User: The target is a CBS domain-containing protein from Bacteriovoracales.

Target sequence, possibly one domain of the protein: MENMTANMYVISNLTFLAPESTVFDAYERMKRDQIHHIPVVANGEAIGIISDRDLQFVTLAGNSQNIKCKDIMTEAPVIVDTTTPLTDVADLMIGKKVNSVLINNSEGKVVGIFTSTDALKLLATQK

Starting nanobody, numbered sequentially along the chain: QVQLQESGGGLVQAGGSLRLSCAASGNIRLIANRGWYRQAPGKEREFVAAILRGGITLYADSVKGRFTISRDNAKNTVYLQMNSLKPEDTAVYYCASGGGLYWGQGTQVTVSS

This is the structural model for those sequences.
Amino acid sequence: MENMTANMYVISNLTFLAPESTVFDAYERMKRDQIHHIPVVANGEAIGIISDRDLQFVTLAGNSQNIKCKDIMTEAPVIVDTTTPLTDVADLMIGKKVNSVLINNSEGKVVGIFTSTDALKLLATQK
Amino acid sequence: QVQLQESGGGLVQAGGSLRLSCAASGNIRLIANRGWYRQAPGKEREFVAAILRGGITLYADSVKGRFTISRDNAKNTVYLQMNSLKPEDTAVYYCASGGGLYWGQGTQVTVSS
């Protein structure tokens, strides 16, 4: 585990949304890709994150095509670089009390995500 | 962990007003999107109103124009001002956070004719 870094969670086809994307777009992407969190990205940089729980109020009100991701997202996501050891990422998640962390490359572009579920899956495979 | 506590329910005559409050405590990141649902006897729980992180408000068609949701961030409290109440507004009103992940205990609103 000491040699494992955030680079392990860089994703070549990372699903993300623009801040101007609708909640309907977010809902469709989550359903299609079977994911529960999507970064909100502007100019390659992460500005927030949306969970499937955030969407329920908007979809129940019938406004999913009128409300934008920027209106419901959680701002100030925690970000690490690709070289950060996963043990340090986990410590950061505990200290900041967050369930997800975004991963930037050296150019400041978001290239991945690491979640509490990913941490549990990784631990389970280390038996 | 999030804890939600409703207050302000009661008995009111048709045409009257009530203001419900929902005080929240716990993880602030989980309480930014909050709303109200209601459930009348023998019916399914239905959406009433929500206030989103960005300040945008949402309303069910049945309450639009009569109910107003607002929040006081300093007190972590969301309010539902209910005006021009009708007998069909009679229900237990529940505060919710995270799209229904966390619920309050509910407060009874009864509108008499």

Every structure and outcome here comes from a prediction model, and none from a binding measurement.

What does the mutation I56→V in the binder's CDR2 do?

Model: Predicted binding is reduced. Binder I56 rests against target I67 and D71, and valine, one carbon shorter, may not reach as well. The variant has no reliable pose to confirm that, and the starting sequence remains the working design.

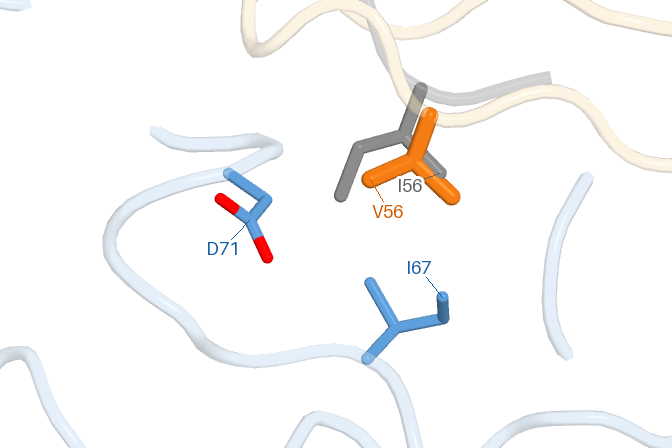
Binder I56→V beside target I67 and D71, with the old side chain gray, the new one orange and target residues blue. Dashes in these pictures mark polar contacts in a single prediction; the text goes by what most predictions agree on, which may be fewer bonds.

User: What about G35→Y in CDR1?

Model: Computed binding goes down sharply. Binder G35 only grazes target F57, which binder N33, Y37, A50 and A96 already surround. A tyrosine ring probably crowds that space, though the model cannot place this variant with confidence.

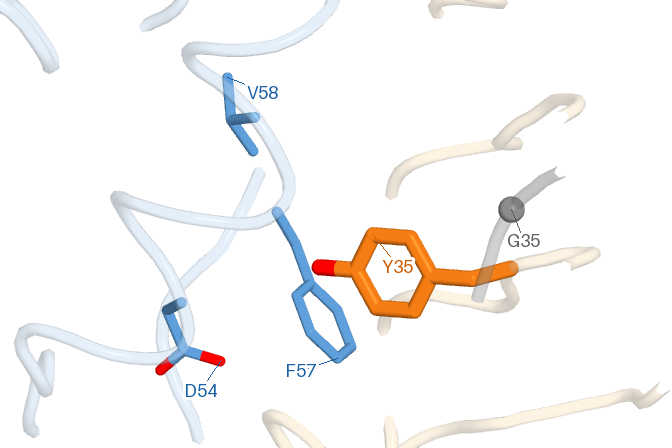
Binder G35→Y with target D54, F57 and V58.

User: And N33→V in CDR1 together with A50→Y in CDR2?

Model: This variant is predicted to bind much worse. Both original residues lie against target F57, and binder N33 also hydrogen-bonds to the backbone of target I72. Valine cannot make that side-chain bond, and tyrosine is far bulkier than alanine. With two changes and no dependable pose, neither can be singled out.

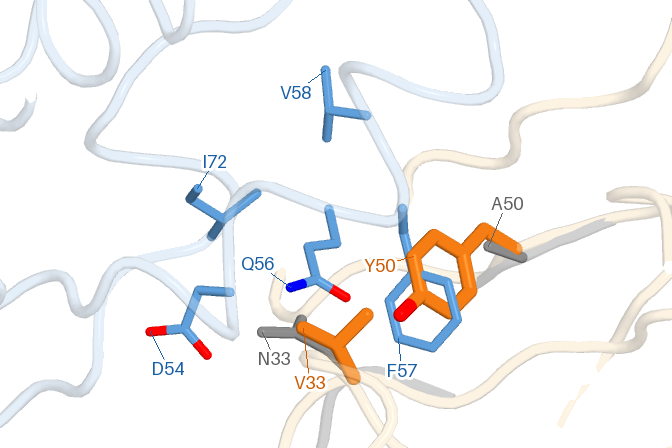
Binder N33→V and A50→Y, laid onto the working design's pose, near target D54, F57 and I72.

User: How does R53→H in the binder's CDR2 fare?

Model: Predicted binding is essentially unchanged. The arginine lies against target M73 and hydrogen-bonds to its backbone. Histidine instead touches target I72 and E75, hydrogen-bonds to E75 and makes a backbone-to-backbone bond with D71. Binder A32 also picks up target T74, while binder L58 loses target N63. The exchanges seem to cancel, and the working design keeps arginine.

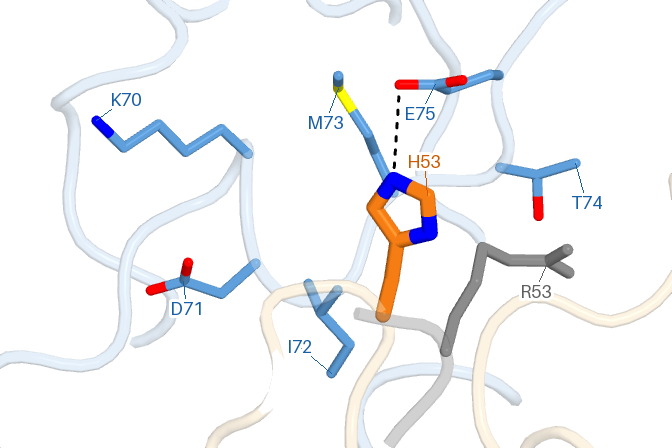
Binder R53→H with target D71, I72, M73 and E75.

User: What happens with G98→T in CDR3?

Model: The modelled interaction gets weaker. Binder G98 just brushes target R53 and F57. Threonine branches close to the backbone, which may be awkward here, but the pose is too uncertain to tell.

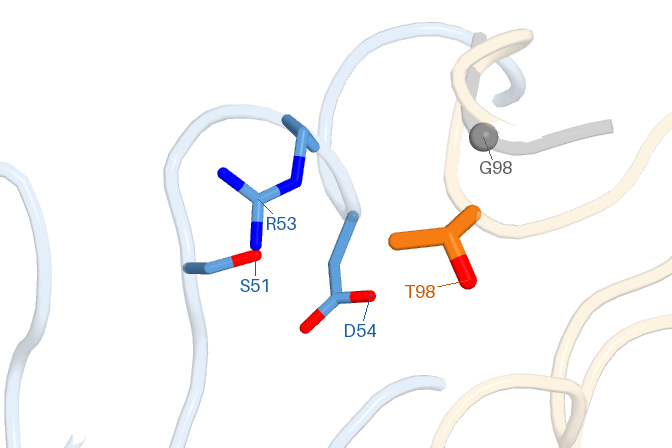
Binder G98→T near target S51, R53 and D54.

User: What if the binder takes both R53→P and I56→F in CDR2?

Model: Predicted affinity is far lower. Proline cannot supply the arginine's hydrogen bond to the target M73 backbone, and it restricts the loop. Phenylalanine puts a large ring where isoleucine meets target I67 and D71. Either could be responsible, and no trustworthy pose emerges.

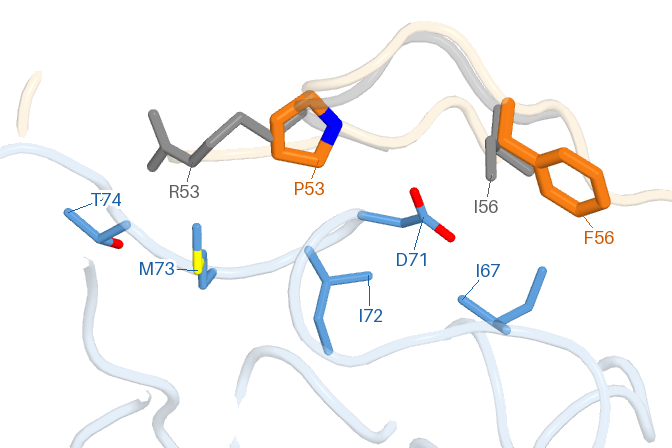
Binder R53→P and I56→F, overlaid on the working design's pose, with target I67, D71 and M73.

User: How about G98→L in CDR3?

Model: Computed binding drops steeply, and the variant's placement is uncertain. The glycine sits near the target's charged R53 and D54, so one plausible reading is that leucine adds bulk with nothing polar to offer them.

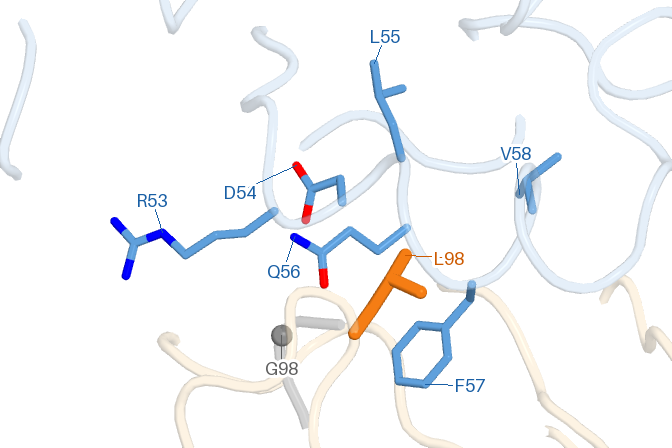
Binder G98→L, laid onto the working design's pose, near target R53, D54 and F57.

User: What does N33→Y do in CDR1?

Model: The variant is predicted to bind worse. The compact asparagine fits against target F57 while bonding to the target I72 backbone. Tyrosine's polar group lies much farther out and probably cannot do the same, although its position is unresolved.

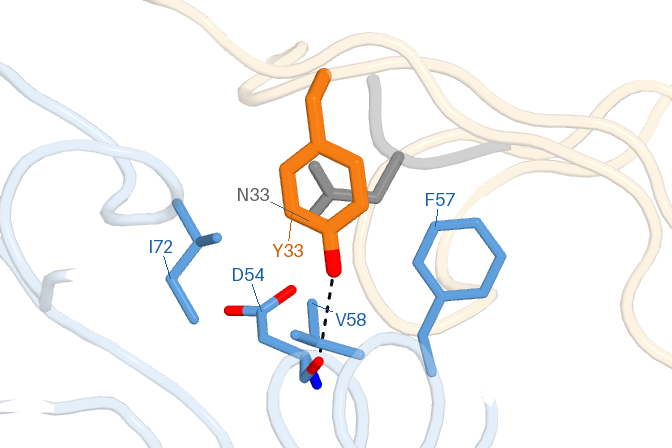
Binder N33→Y with target D54, F57 and I72.

User: And I56→S in CDR2?

Model: Predicted binding is reduced, with no convincing pose. Serine is small and polar, so it likely gives up the nonpolar contact that isoleucine makes with target I67.

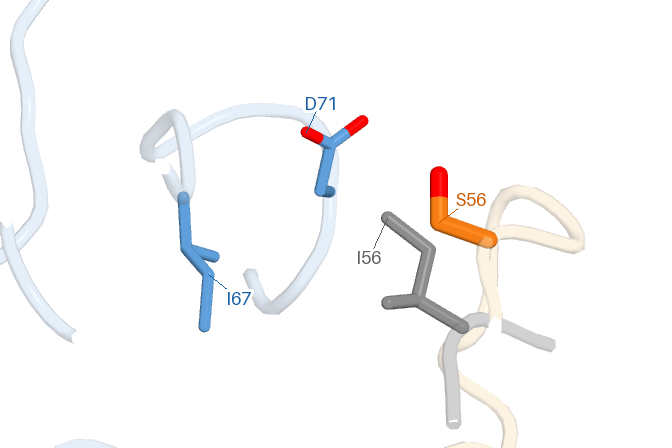
Binder I56→S beside target I67 and D71.

User: What about the binder's R53→G, also in CDR2?

Model: The modelled interaction gets much weaker. Glycine removes the side chain that meets target M73 and may also loosen the loop. The model settles on no clear pose, but the contrast with histidine suggests this position needs a sizeable side chain that can hydrogen-bond.

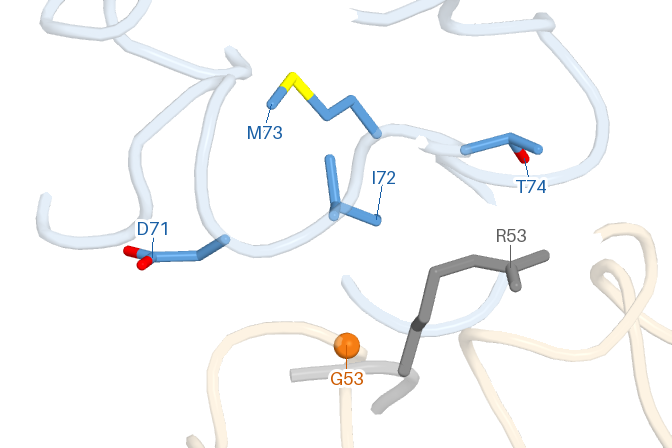
Binder R53→G with target D71, I72, M73 and T74.

User: How does L58→F in CDR2 compare?

Model: Predicted affinity is lower. Binder L58 nestles among target V58, A61 and N63. Phenylalanine is also hydrophobic, but its broad, flat ring may fit less well. That is tentative, since the pose is unreliable.

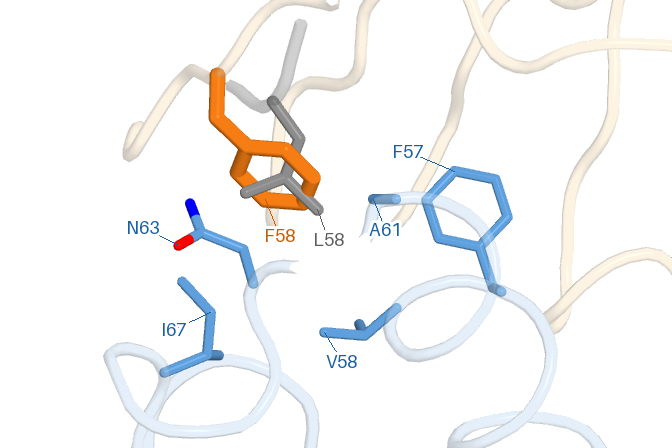
Binder L58→F among target V58, A61 and N63.

User: What comes of G98→W in CDR3?

Model: Computed binding goes down a long way. Where glycine hardly meets target R53 and F57, a rigid double ring may be difficult to accommodate against the helix. No well-defined complex is available to check this.

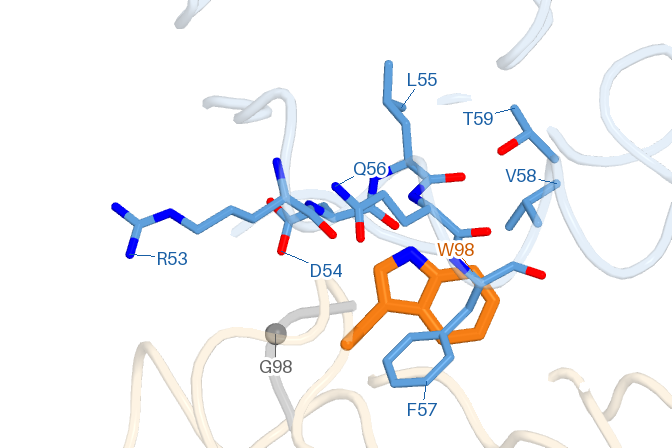
Binder G98→W, overlaid on the working design's pose, near target R53, D54 and F57.

User: And A32→P in CDR1?

Model: Predicted binding is improved, and this variant becomes the working design. The alanine has no consistent target contact, and proline only skims target I72, M73 and T74. Meanwhile, binder R53 loses its bond to the target M73 backbone, and binder L101 loses touch with target R53. The contacts do not explain the gain; proline may stiffen CDR1 in a useful shape.

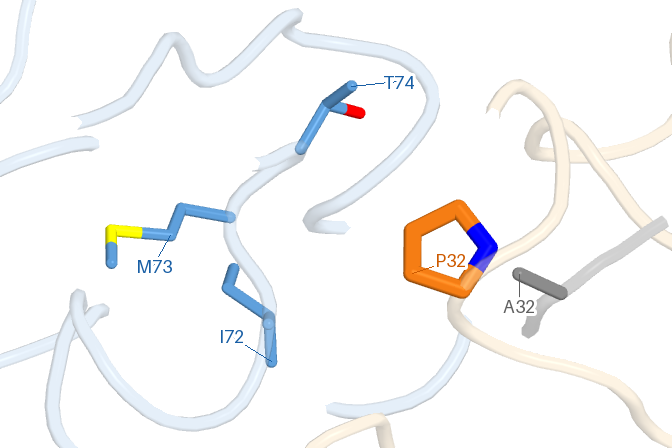
Binder A32→P near target I72, M73 and T74.

User: With P32 in place, what does L58→S do in CDR2?

Model: It is predicted to bind far worse. The leucine now touches target F57 as well as V58, A61 and N63. The variant cannot be placed confidently, but serine presumably leaves this largely nonpolar patch uncovered.

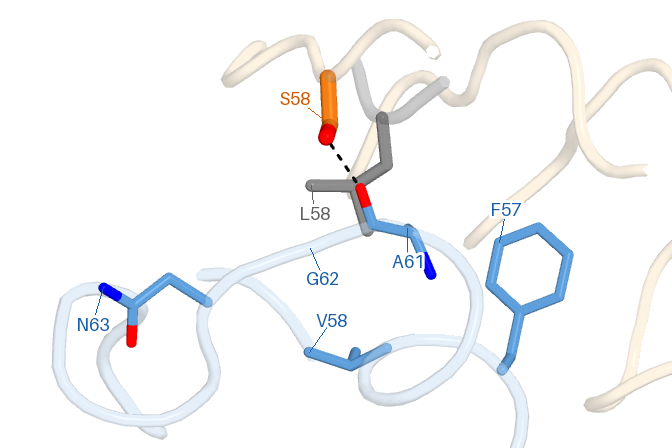
Binder L58→S with target F57, V58, A61 and N63.

User: How does N33→Y fare on this working design?

Model: The modelled interaction gets weaker here too. Tyrosine keeps contact with target F57 and I72, and trades the bond to the I72 backbone for bonds to target D54 and its backbone. Binder P32 gains contact with target M73. Binder R53 shifts its packing from M73 to target D71 and regains its M73 backbone bond, while binder G54 loses its backbone bond with D71. The cost is not obvious from these contacts, and new hydrogen bonds evidently do not guarantee a better prediction.

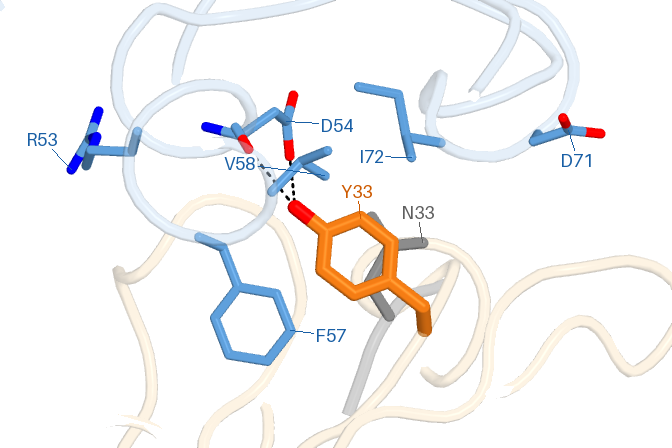
Binder N33→Y with target D54, F57, D71 and I72.

User: What about G35→F in CDR1?

Model: Computed binding goes down. Unlike the glycine, phenylalanine presses directly on target F57, but binder N33, Y37 and A50 all lose their contact with that ring. It appears to fill the space F57 needs, which could also account for the tyrosine result at this position.

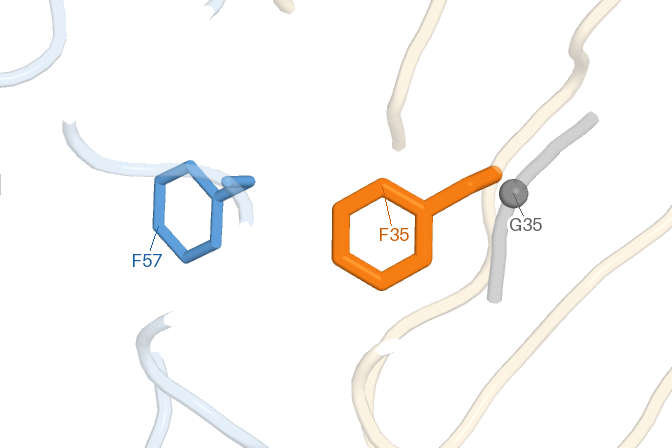
Binder G35→F beside target F57.

User: And I56→V in CDR2, now alongside P32?

Model: Predicted affinity is again lower. Isoleucine spans target I67 and D71, whereas valine reaches only I67. That supports the idea that side-chain length matters here.

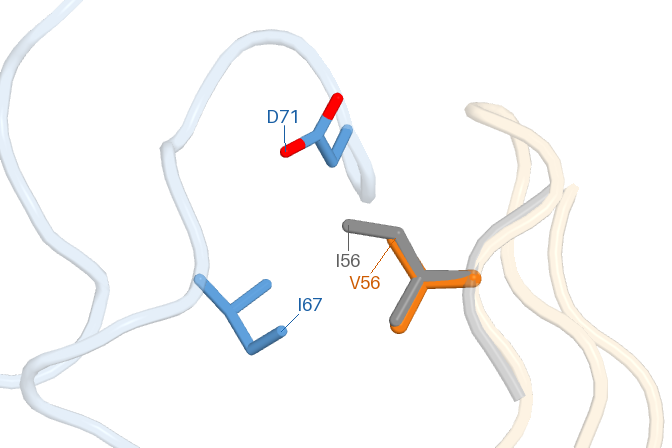
Binder I56→V with target I67 and D71.

User: What does G98→K do in CDR3?

Model: The variant is predicted to bind better, and K98 joins P32 in the working design. Glycine barely reaches target R53, but lysine lies along R53 and D54 and forms a salt bridge with D54. Binder G99 also gains a backbone-to-backbone bond with target R53. A slender, flexible chain with a positive tip seems to supply what threonine, leucine and tryptophan lack, though those were tried without P32.

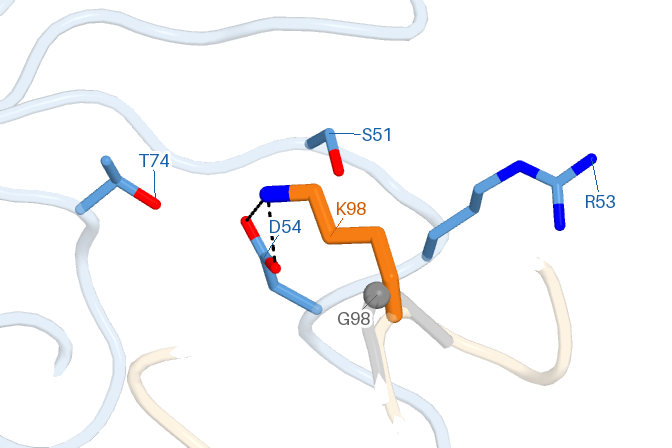
Binder G98→K with target R53, D54 and T74.

User: How about N33→T together with R34→Y in CDR1?

Model: Predicted binding is improved, so both mutations enter the working design. Threonine keeps the contacts with target F57 and I72 without the bond to the I72 backbone. Tyrosine, like the arginine before it, only grazes F57. Binder R53 moves its packing from target M73 to D71 and bonds to the M73 backbone, while binder L52 loses target V58 and binder G54 loses its bond with D71. These shifts offer no clear explanation, and neither mutation is tested alone, so the credit belongs to the pair.

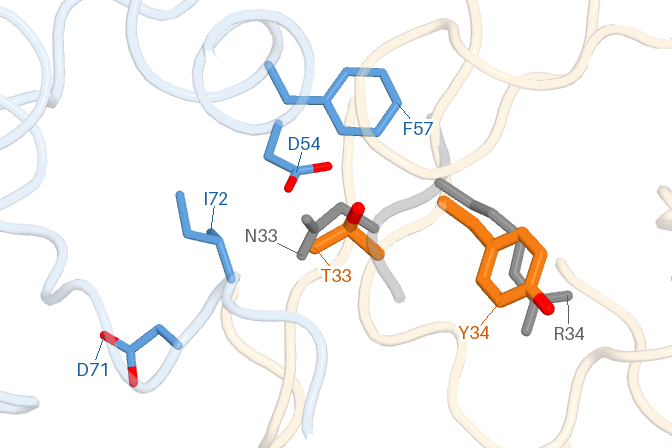
Binder N33→T and R34→Y near target D54, F57, D71 and I72.

User: Which design comes out best overall?

Model: The one carrying A32→P, N33→T, R34→Y and G98→K. It is predicted to bind far better than the starting nanobody, and its interface is modelled with confidence.

Its sequence is: QVQLQESGGGLVQAGGSLRLSCAASGNIRLIPTYGWYRQAPGKEREFVAAILRGGITLYADSVKGRFTISRDNAKNTVYLQMNSLKPEDTAVYYCASKGGLYWGQGTQVTVSS

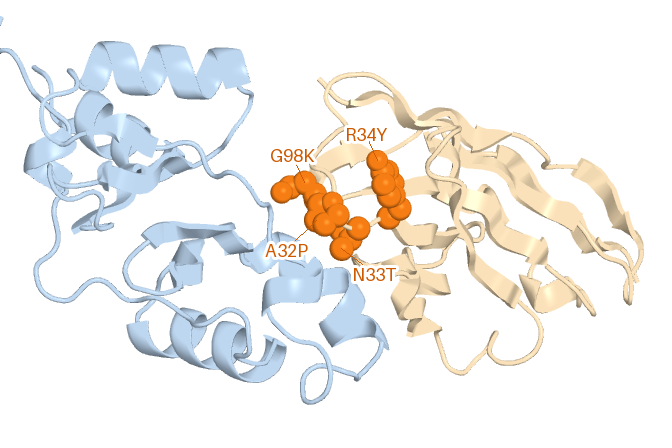
The whole final complex, with the target pale blue, the binder pale orange and the side chains that differ from the start as orange spheres.

User: What does this target want from a binder?

Model: The predictions favor a nonpolar cradle for target F57, formed by binder T33, Y37, F47, A50 and A96. Framework residues Y37 and F47 also cover target L60, and Y37 hydrogen-bonds to target Q56. Glycine at binder position 35 appears to leave the room F57 needs, so aromatic rings are best avoided there.

In CDR2, they favor medium-sized aliphatic side chains. Binder L52 meets target I67 and I72, binder I56 rests on target D71, and binder L58 covers target V58, A61, N63 and I67. Shortening position 56, or putting serine or phenylalanine at 58, lowers predicted binding.

Around that core, the predictions reward polar groups that reach a partner. Binder R53 hydrogen-bonds to the backbone of target K70, D71 and M73; histidine does about as well at that position, and glycine far worse. Binder K98 pairs with target D54 and hydrogen-bonds to target T74, whereas the uncharged replacements tried there all reduce computed binding.

In CDR1, the predictions favor proline at 32 and a compact residue rather than tyrosine at 33, with threonine supported only in combination with Y34.